The target is the Bms1-type G domain of human ribosome biogenesis protein BMS1 homolog: PPPIVVVVMGPPKVGKSTLIQCLIRNFTRQKLTEIRGPVTIVSGKKRRLTIIECGCDINMMIDLAKVADLVLMLIDASFGFEMETFEFLNICQVHGFPKIMGVLTHLDSFKHNKQLKKTKKRLKHRFWTEVYPGAKLFYLSGMVHGEYQNQEIHNLGRFITVMKFR

We start from this 82-residue minibinder: PEKLTRAERREKREKILAMVEEEIADLAPDKREEVLEIVQEYFAAGMAHNETIILVDEDAEDENGDPKRVVIPLPSLGVLDN

Predicted structure:
Amino acid sequence: PPPIVVVVMGPPKVGKSTLIQCLIRNFTRQKLTEIRGPVTIVSGKKRRLTIIECGCDINMMIDLAKVADLVLMLIDASFGFEMETFEFLNICQVHGFPKIMGVLTHLDSFKHNKQLKKTKKRLKHRFWTEVYPGAKLFYLSGMVHGEYQNQEIHNLGRFITVMKFR
Amino acid sequence: PEKLTRAERREKREKILAMVEEEIADLAPDKREEVLEIVQEYFAAGMAHNETIILVDEDAEDENGDPKRVVIPLPSLGVLDN
């Protein structure tokens, strides 16, 4: 069967490259020195998994929206939805929606737990409104030494691997 | 982007394939076949972009007891002229 194509999209500096590195390390225990282009993971009889970072180029967004089986849509919680996010969603309206999972980053930028909870609730409601109700939203609580928490990455990776694709 | 003749593109494909064959030589036949299929698909797609294949062989162990893994970089040929 063809590979499962996972596209990681979001505005600049939202955490795309870091998330991809963490996912590759979680899936393969390989720490790549540099990611240049798509990474395909082959682990025997399971479907191949191809992970692609989507840049902010509109042509790239169009190309990847057409081929993605799953989009990890990264949202900087301190900014909320940004222009690149809406551009990608507009493209999906034209070409059809892939499976979309949201990933909130920069949750460690909040000083107060009450503000954090309020922001999570607001962004979750907005996410369901812009994508579709019930779409999965993951939370990355923060980085230690430039990496996301191992348990959170493991949970995200497991969710990706158990999803059913056409 | 580098312009290449058909002969130069064929030579680069052969060099890449030779490198891949060497990297996968000690893998089980079914895993070797799977990697070669991916490489042929990459050739057929025009090789316009870099790509990386990471194979995890759960049937073999490295010196630390982890599944053996092979990382195969596929360098681009550059932008095609037409």

Nothing here is measured; both the structures and the binding effects are computational predictions.

Our first step is V56I, on the binder's first strand. Judged against the starting template, it confers no change in predicted binding. Like valine, isoleucine rests against target T28 and makes a backbone hydrogen bond with target V42. We keep valine.

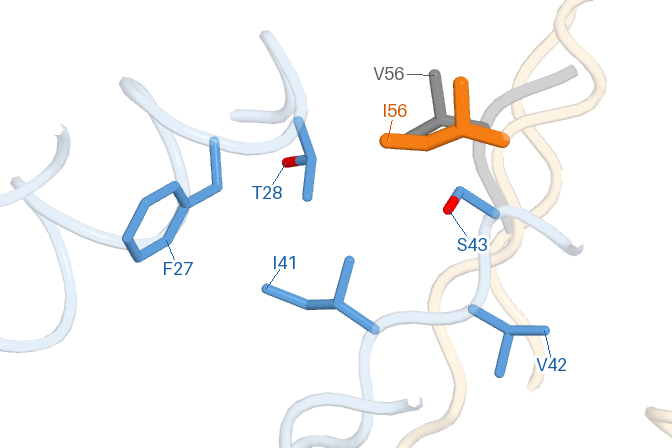
V56I beside target T28 and V42, with the old side chain gray, the new one orange and target residues blue. Dashes in these pictures mark polar contacts in a single prediction; the text follows the consensus of the predictions, so the two can differ.

On the second strand, we try R69V. The bottom line is improved predicted binding. Arginine lies against target T28 and R29, whereas valine contacts Q30. Removing a positive charge beside the target's arginine may be what helps. This becomes the template.

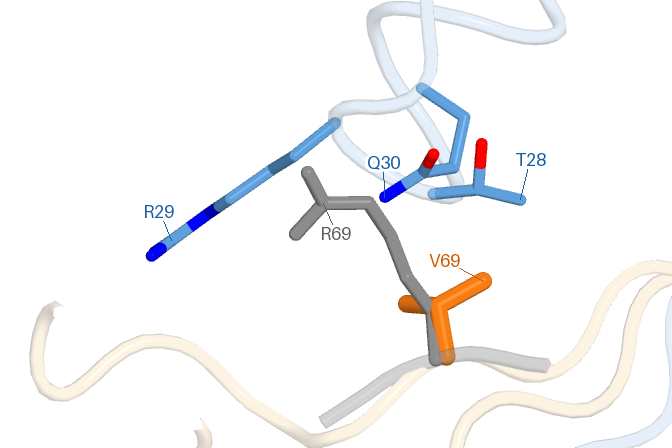
R69V with target T28, R29 and Q30.

Following E41Y, T52L and V69L together, the binder is expected to bind about as strongly as before. Tyrosine, on the second helix, reaches the target's N-terminal prolines, while binder L52 adds target V39 and binder L69 adds T28. Contacts with target R36 and K45 disappear, perhaps offsetting these gains. The template stays.

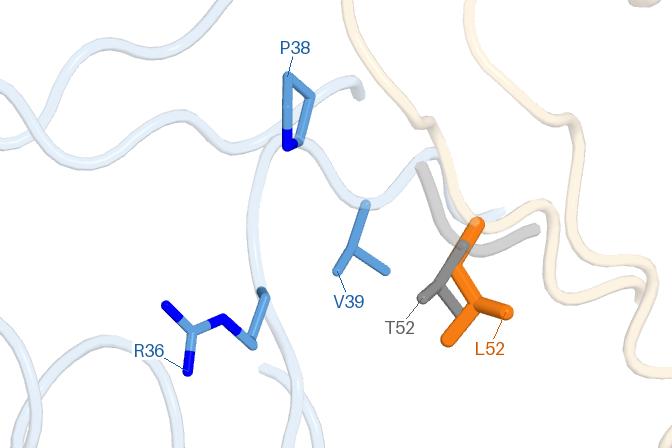
T52L with target R36, P38 and V39.

Now a loop substitution, D66G. Effect on affinity: essentially none expected. Glycine gives up aspartate's salt bridge with target R29, which suggests that this pairing contributes little. We keep aspartate.

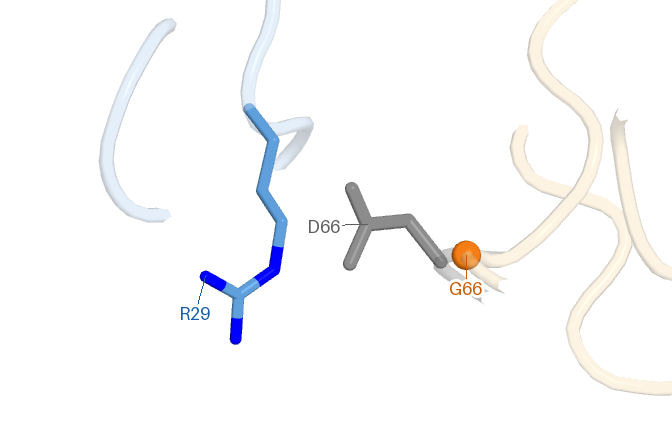
D66G with target R29.

The next step is T52H. Judged against the template, it confers diminished binding in the model. Histidine retains the backbone bonds to target P38 and T40 and reaches I35 and R36, but binder N50 leaves target R36 and binder I54 leaves T28. The ring may unsettle its neighbours, and threonine stays.

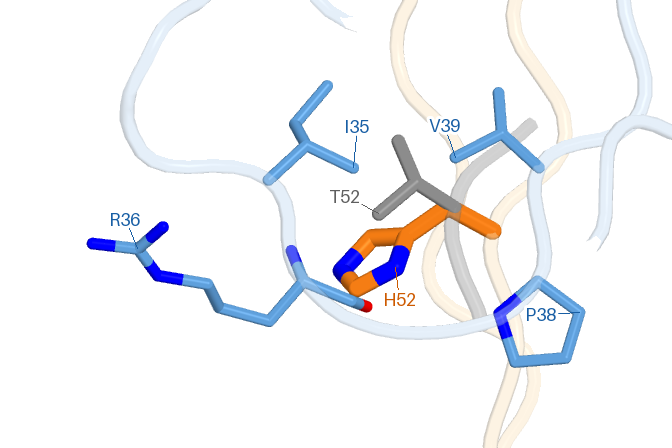
T52H with target I35, R36, P38 and V39.

Take N50P, in the loop before the first strand, together with V69H. The bottom line is poorer predicted binding. In the template these positions touch target R36 and Q30, respectively. The variant cannot be placed reliably on the target, so we have no contacts to explain the loss. Neither substitution is kept.

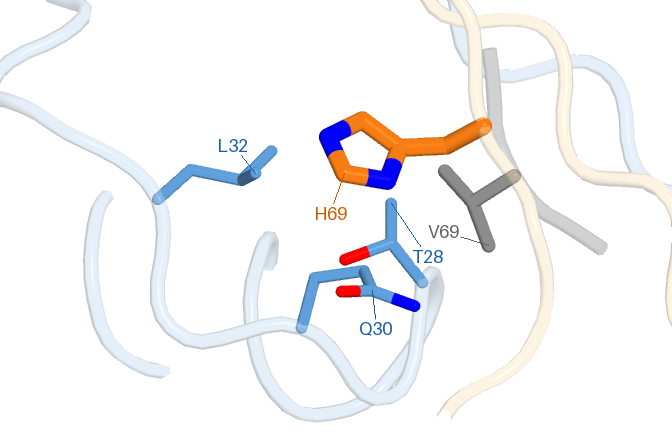
V69H with target T28, Q30 and L32.

Following V56I paired with P73N, the binder is predicted to bind more strongly. Isoleucine keeps valine's contacts and adds target S43, and binder T52 now touches target V39. Position 73, on the binder's second strand, has no lasting contact before or after. Since V56I alone is neutral, P73N or the combination seems to matter, perhaps through the strands' shape. Both enter the template.

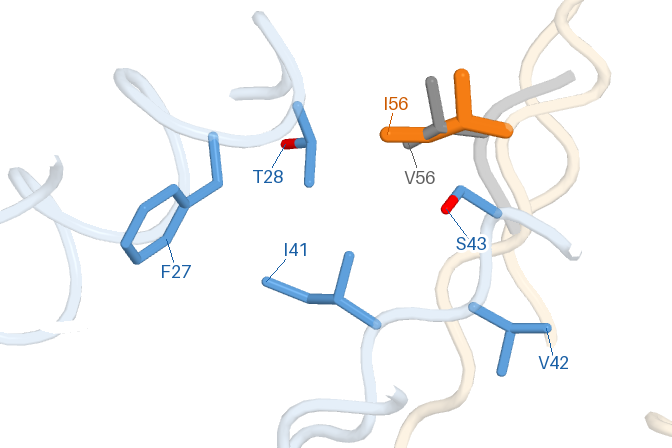
V56I with target T28, V42 and S43.

Next come two aromatics, N50F and T52W. Their predicted effect on affinity is detrimental. Phenylalanine touches target R36, as asparagine does. Tryptophan keeps threonine's contacts and extends to target L32 and E34, while binder L55 loses its packing against target V42. As with histidine, a ring at binder position 52 may fit awkwardly, though this pair cannot isolate it. We keep neither.

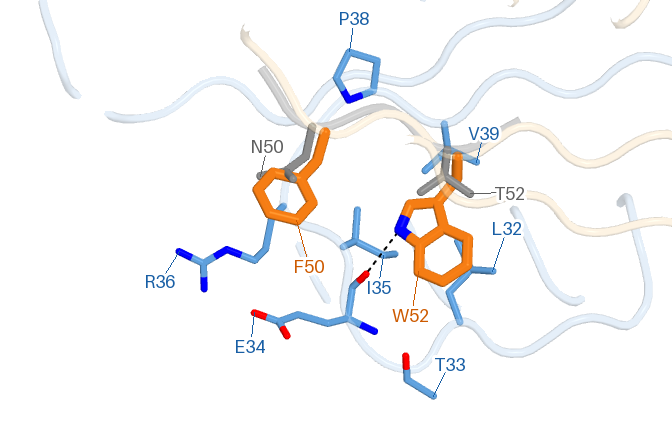
T52W and N50F with target L32, E34, R36 and V39.

On the second helix, we try E34Q. Judged against the template, it confers improved predicted binding. Glutamine still touches target V42, and its amide, which unlike glutamate's carboxylate can donate a hydrogen bond, engages the backbone of target G44. Binder E41 also gains a salt bridge with target R48, and binder E58 a hydrogen bond with S43. These polar contacts plausibly explain the gain, and we carry glutamine forward.

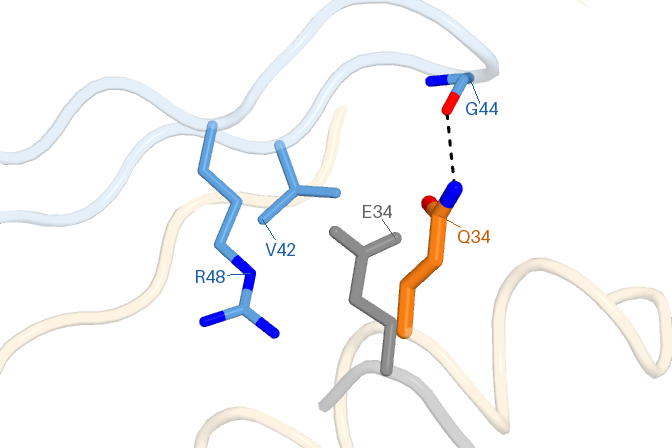
E34Q with target V42, G44 and R48.

This step combines Q34R, E51A and L55F. The bottom line is improved computed binding. Phenylalanine sits against target V42, which leucine only grazes, and binder I38 joins it there. Alanine loosens the loop's contact with target P38, while arginine loses the bond to target G44 and brings a like charge near R48. The hydrophobic packing looks the likeliest benefit, but the effects are entangled. All three enter the template.

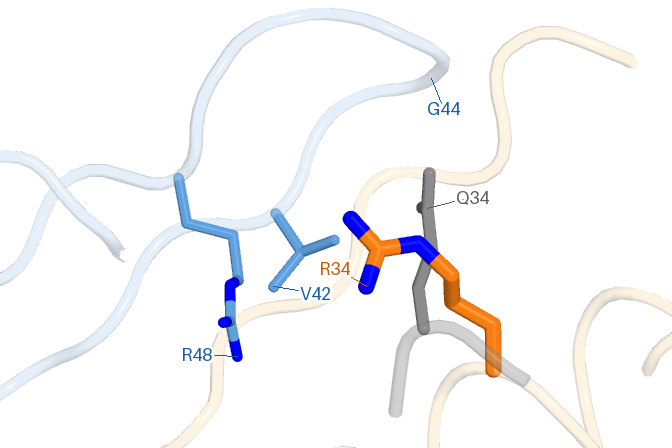
Q34R with target V42, G44 and R48.

Following Y42R, N50L and I54L, the binder is predicted to bind far more weakly. Arginine loses tyrosine's hydrogen bond to target T40, and binder L50 leaves target R36. Binder L54 keeps its backbone pairing but no longer reaches target L32. Any of these losses could contribute, and the template stands.

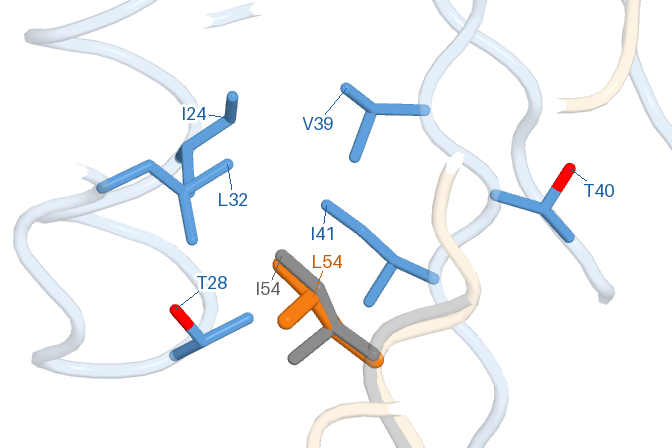
I54L with target T28, L32, V39 and I41.

Now Y42K alone, on the second helix. Its predicted effect on affinity is slightly beneficial. Lysine, like tyrosine, hydrogen-bonds to target T40 and also lies against it, while binder N50 gains a backbone bond to target G37. Given that arginine misses target T40, the contact may matter more than the charge. Lysine joins the template.

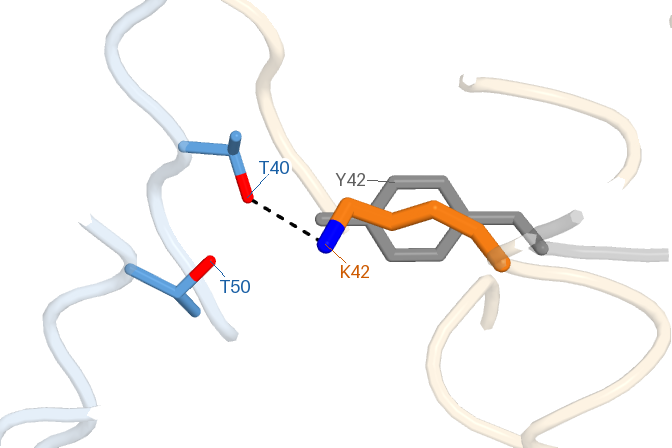
Y42K with target T40 and T50.

With F55L, we restore the starting leucine. Judged against the template, this confers diminished predicted binding. Leucine still touches target V42, but binder I38 no longer does, and the contacts gained with lysine disappear. New hydrogen bonds from binder R34 apparently do not compensate. This step isolates phenylalanine's value, possibly as broader cover for the target's valine, and we retain it.

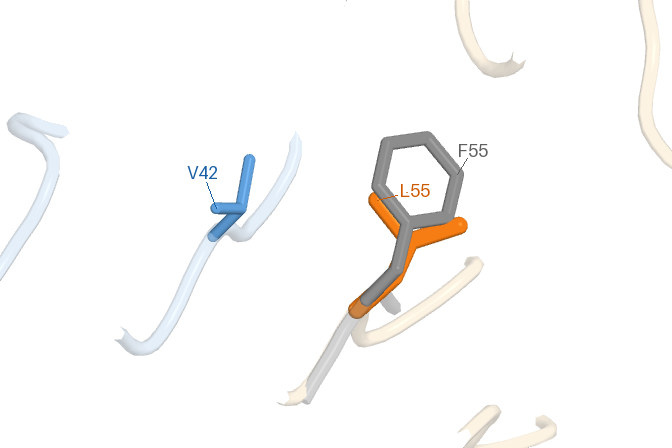
F55L with target V42.

Consider K42I, N50P and D66K together. The bottom line is that predicted binding is about unaffected. Isoleucine loses target T40, and proline keeps target R36 but drops the bond to G37. Lysine leans on target R29 and binder H49 gains target P38, perhaps compensating. Proline's tolerance here casts suspicion on V69H in the earlier pair, although the background differs. The template is unchanged.

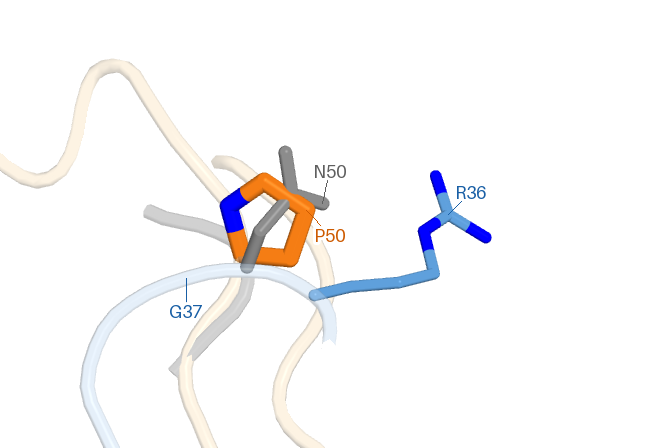
N50P with target R36 and G37.

Following T52M and I54F, the binder is expected to bind about as strongly as before. Both preserve the backbone pairing. Methionine adds target I35 and R36, and phenylalanine adds target I24, Q30 and I41. However, binder K42, N50 and I56 give up interactions, which may cancel the extra packing. We keep neither.

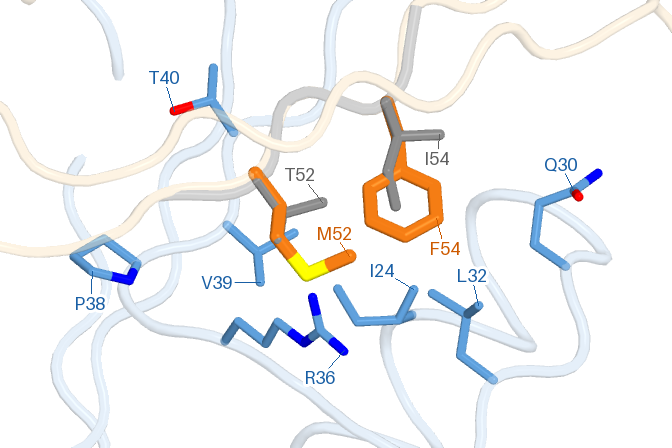
I54F and T52M with target I24, Q30, L32, R36 and V39.

The best design overall, predicted to bind far better than the start, carries E34R, Y42K, E51A, L55F, V56I, R69V and P73N: PEKLTRAERREKREKILAMVEEEIADLAPDKRERVLEIVQEKFAAGMAHNATIIFIDEDAEDENGDPKVVVINLPSLGVLDN

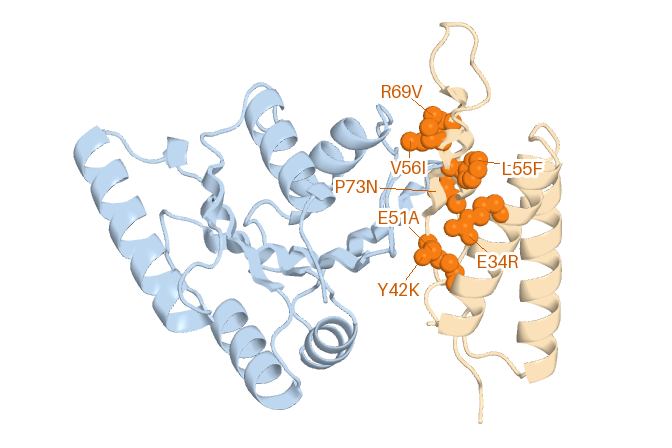
The final complex, with the target pale blue, the binder pale orange and side chains that differ from the start as orange spheres.

So what does this target want? The predictions favor a binder strand whose positions 52, 54 and 56 pair with the backbone of target P38, T40 and V42. Threonine suffices at binder position 52, isoleucine suits 54 and 56, and phenylalanine at 55 covers target V42 alongside binder I38. From the helix, they favor a side chain at 42 that hydrogen-bonds to target T40, with glutamate at 41 facing target R48. At binder position 34, glutamine beats glutamate, while arginine's own contribution remains unknown. At binder position 69, small, hydrophobic valine beats arginine.

The predictions argue against rings at binder position 52, shrinking 55 to leucine, and giving up the side-chain contacts with target L32, R36 and T40 all at once. Extra bulk that comes at the cost of neighbouring contacts brings no predicted gain.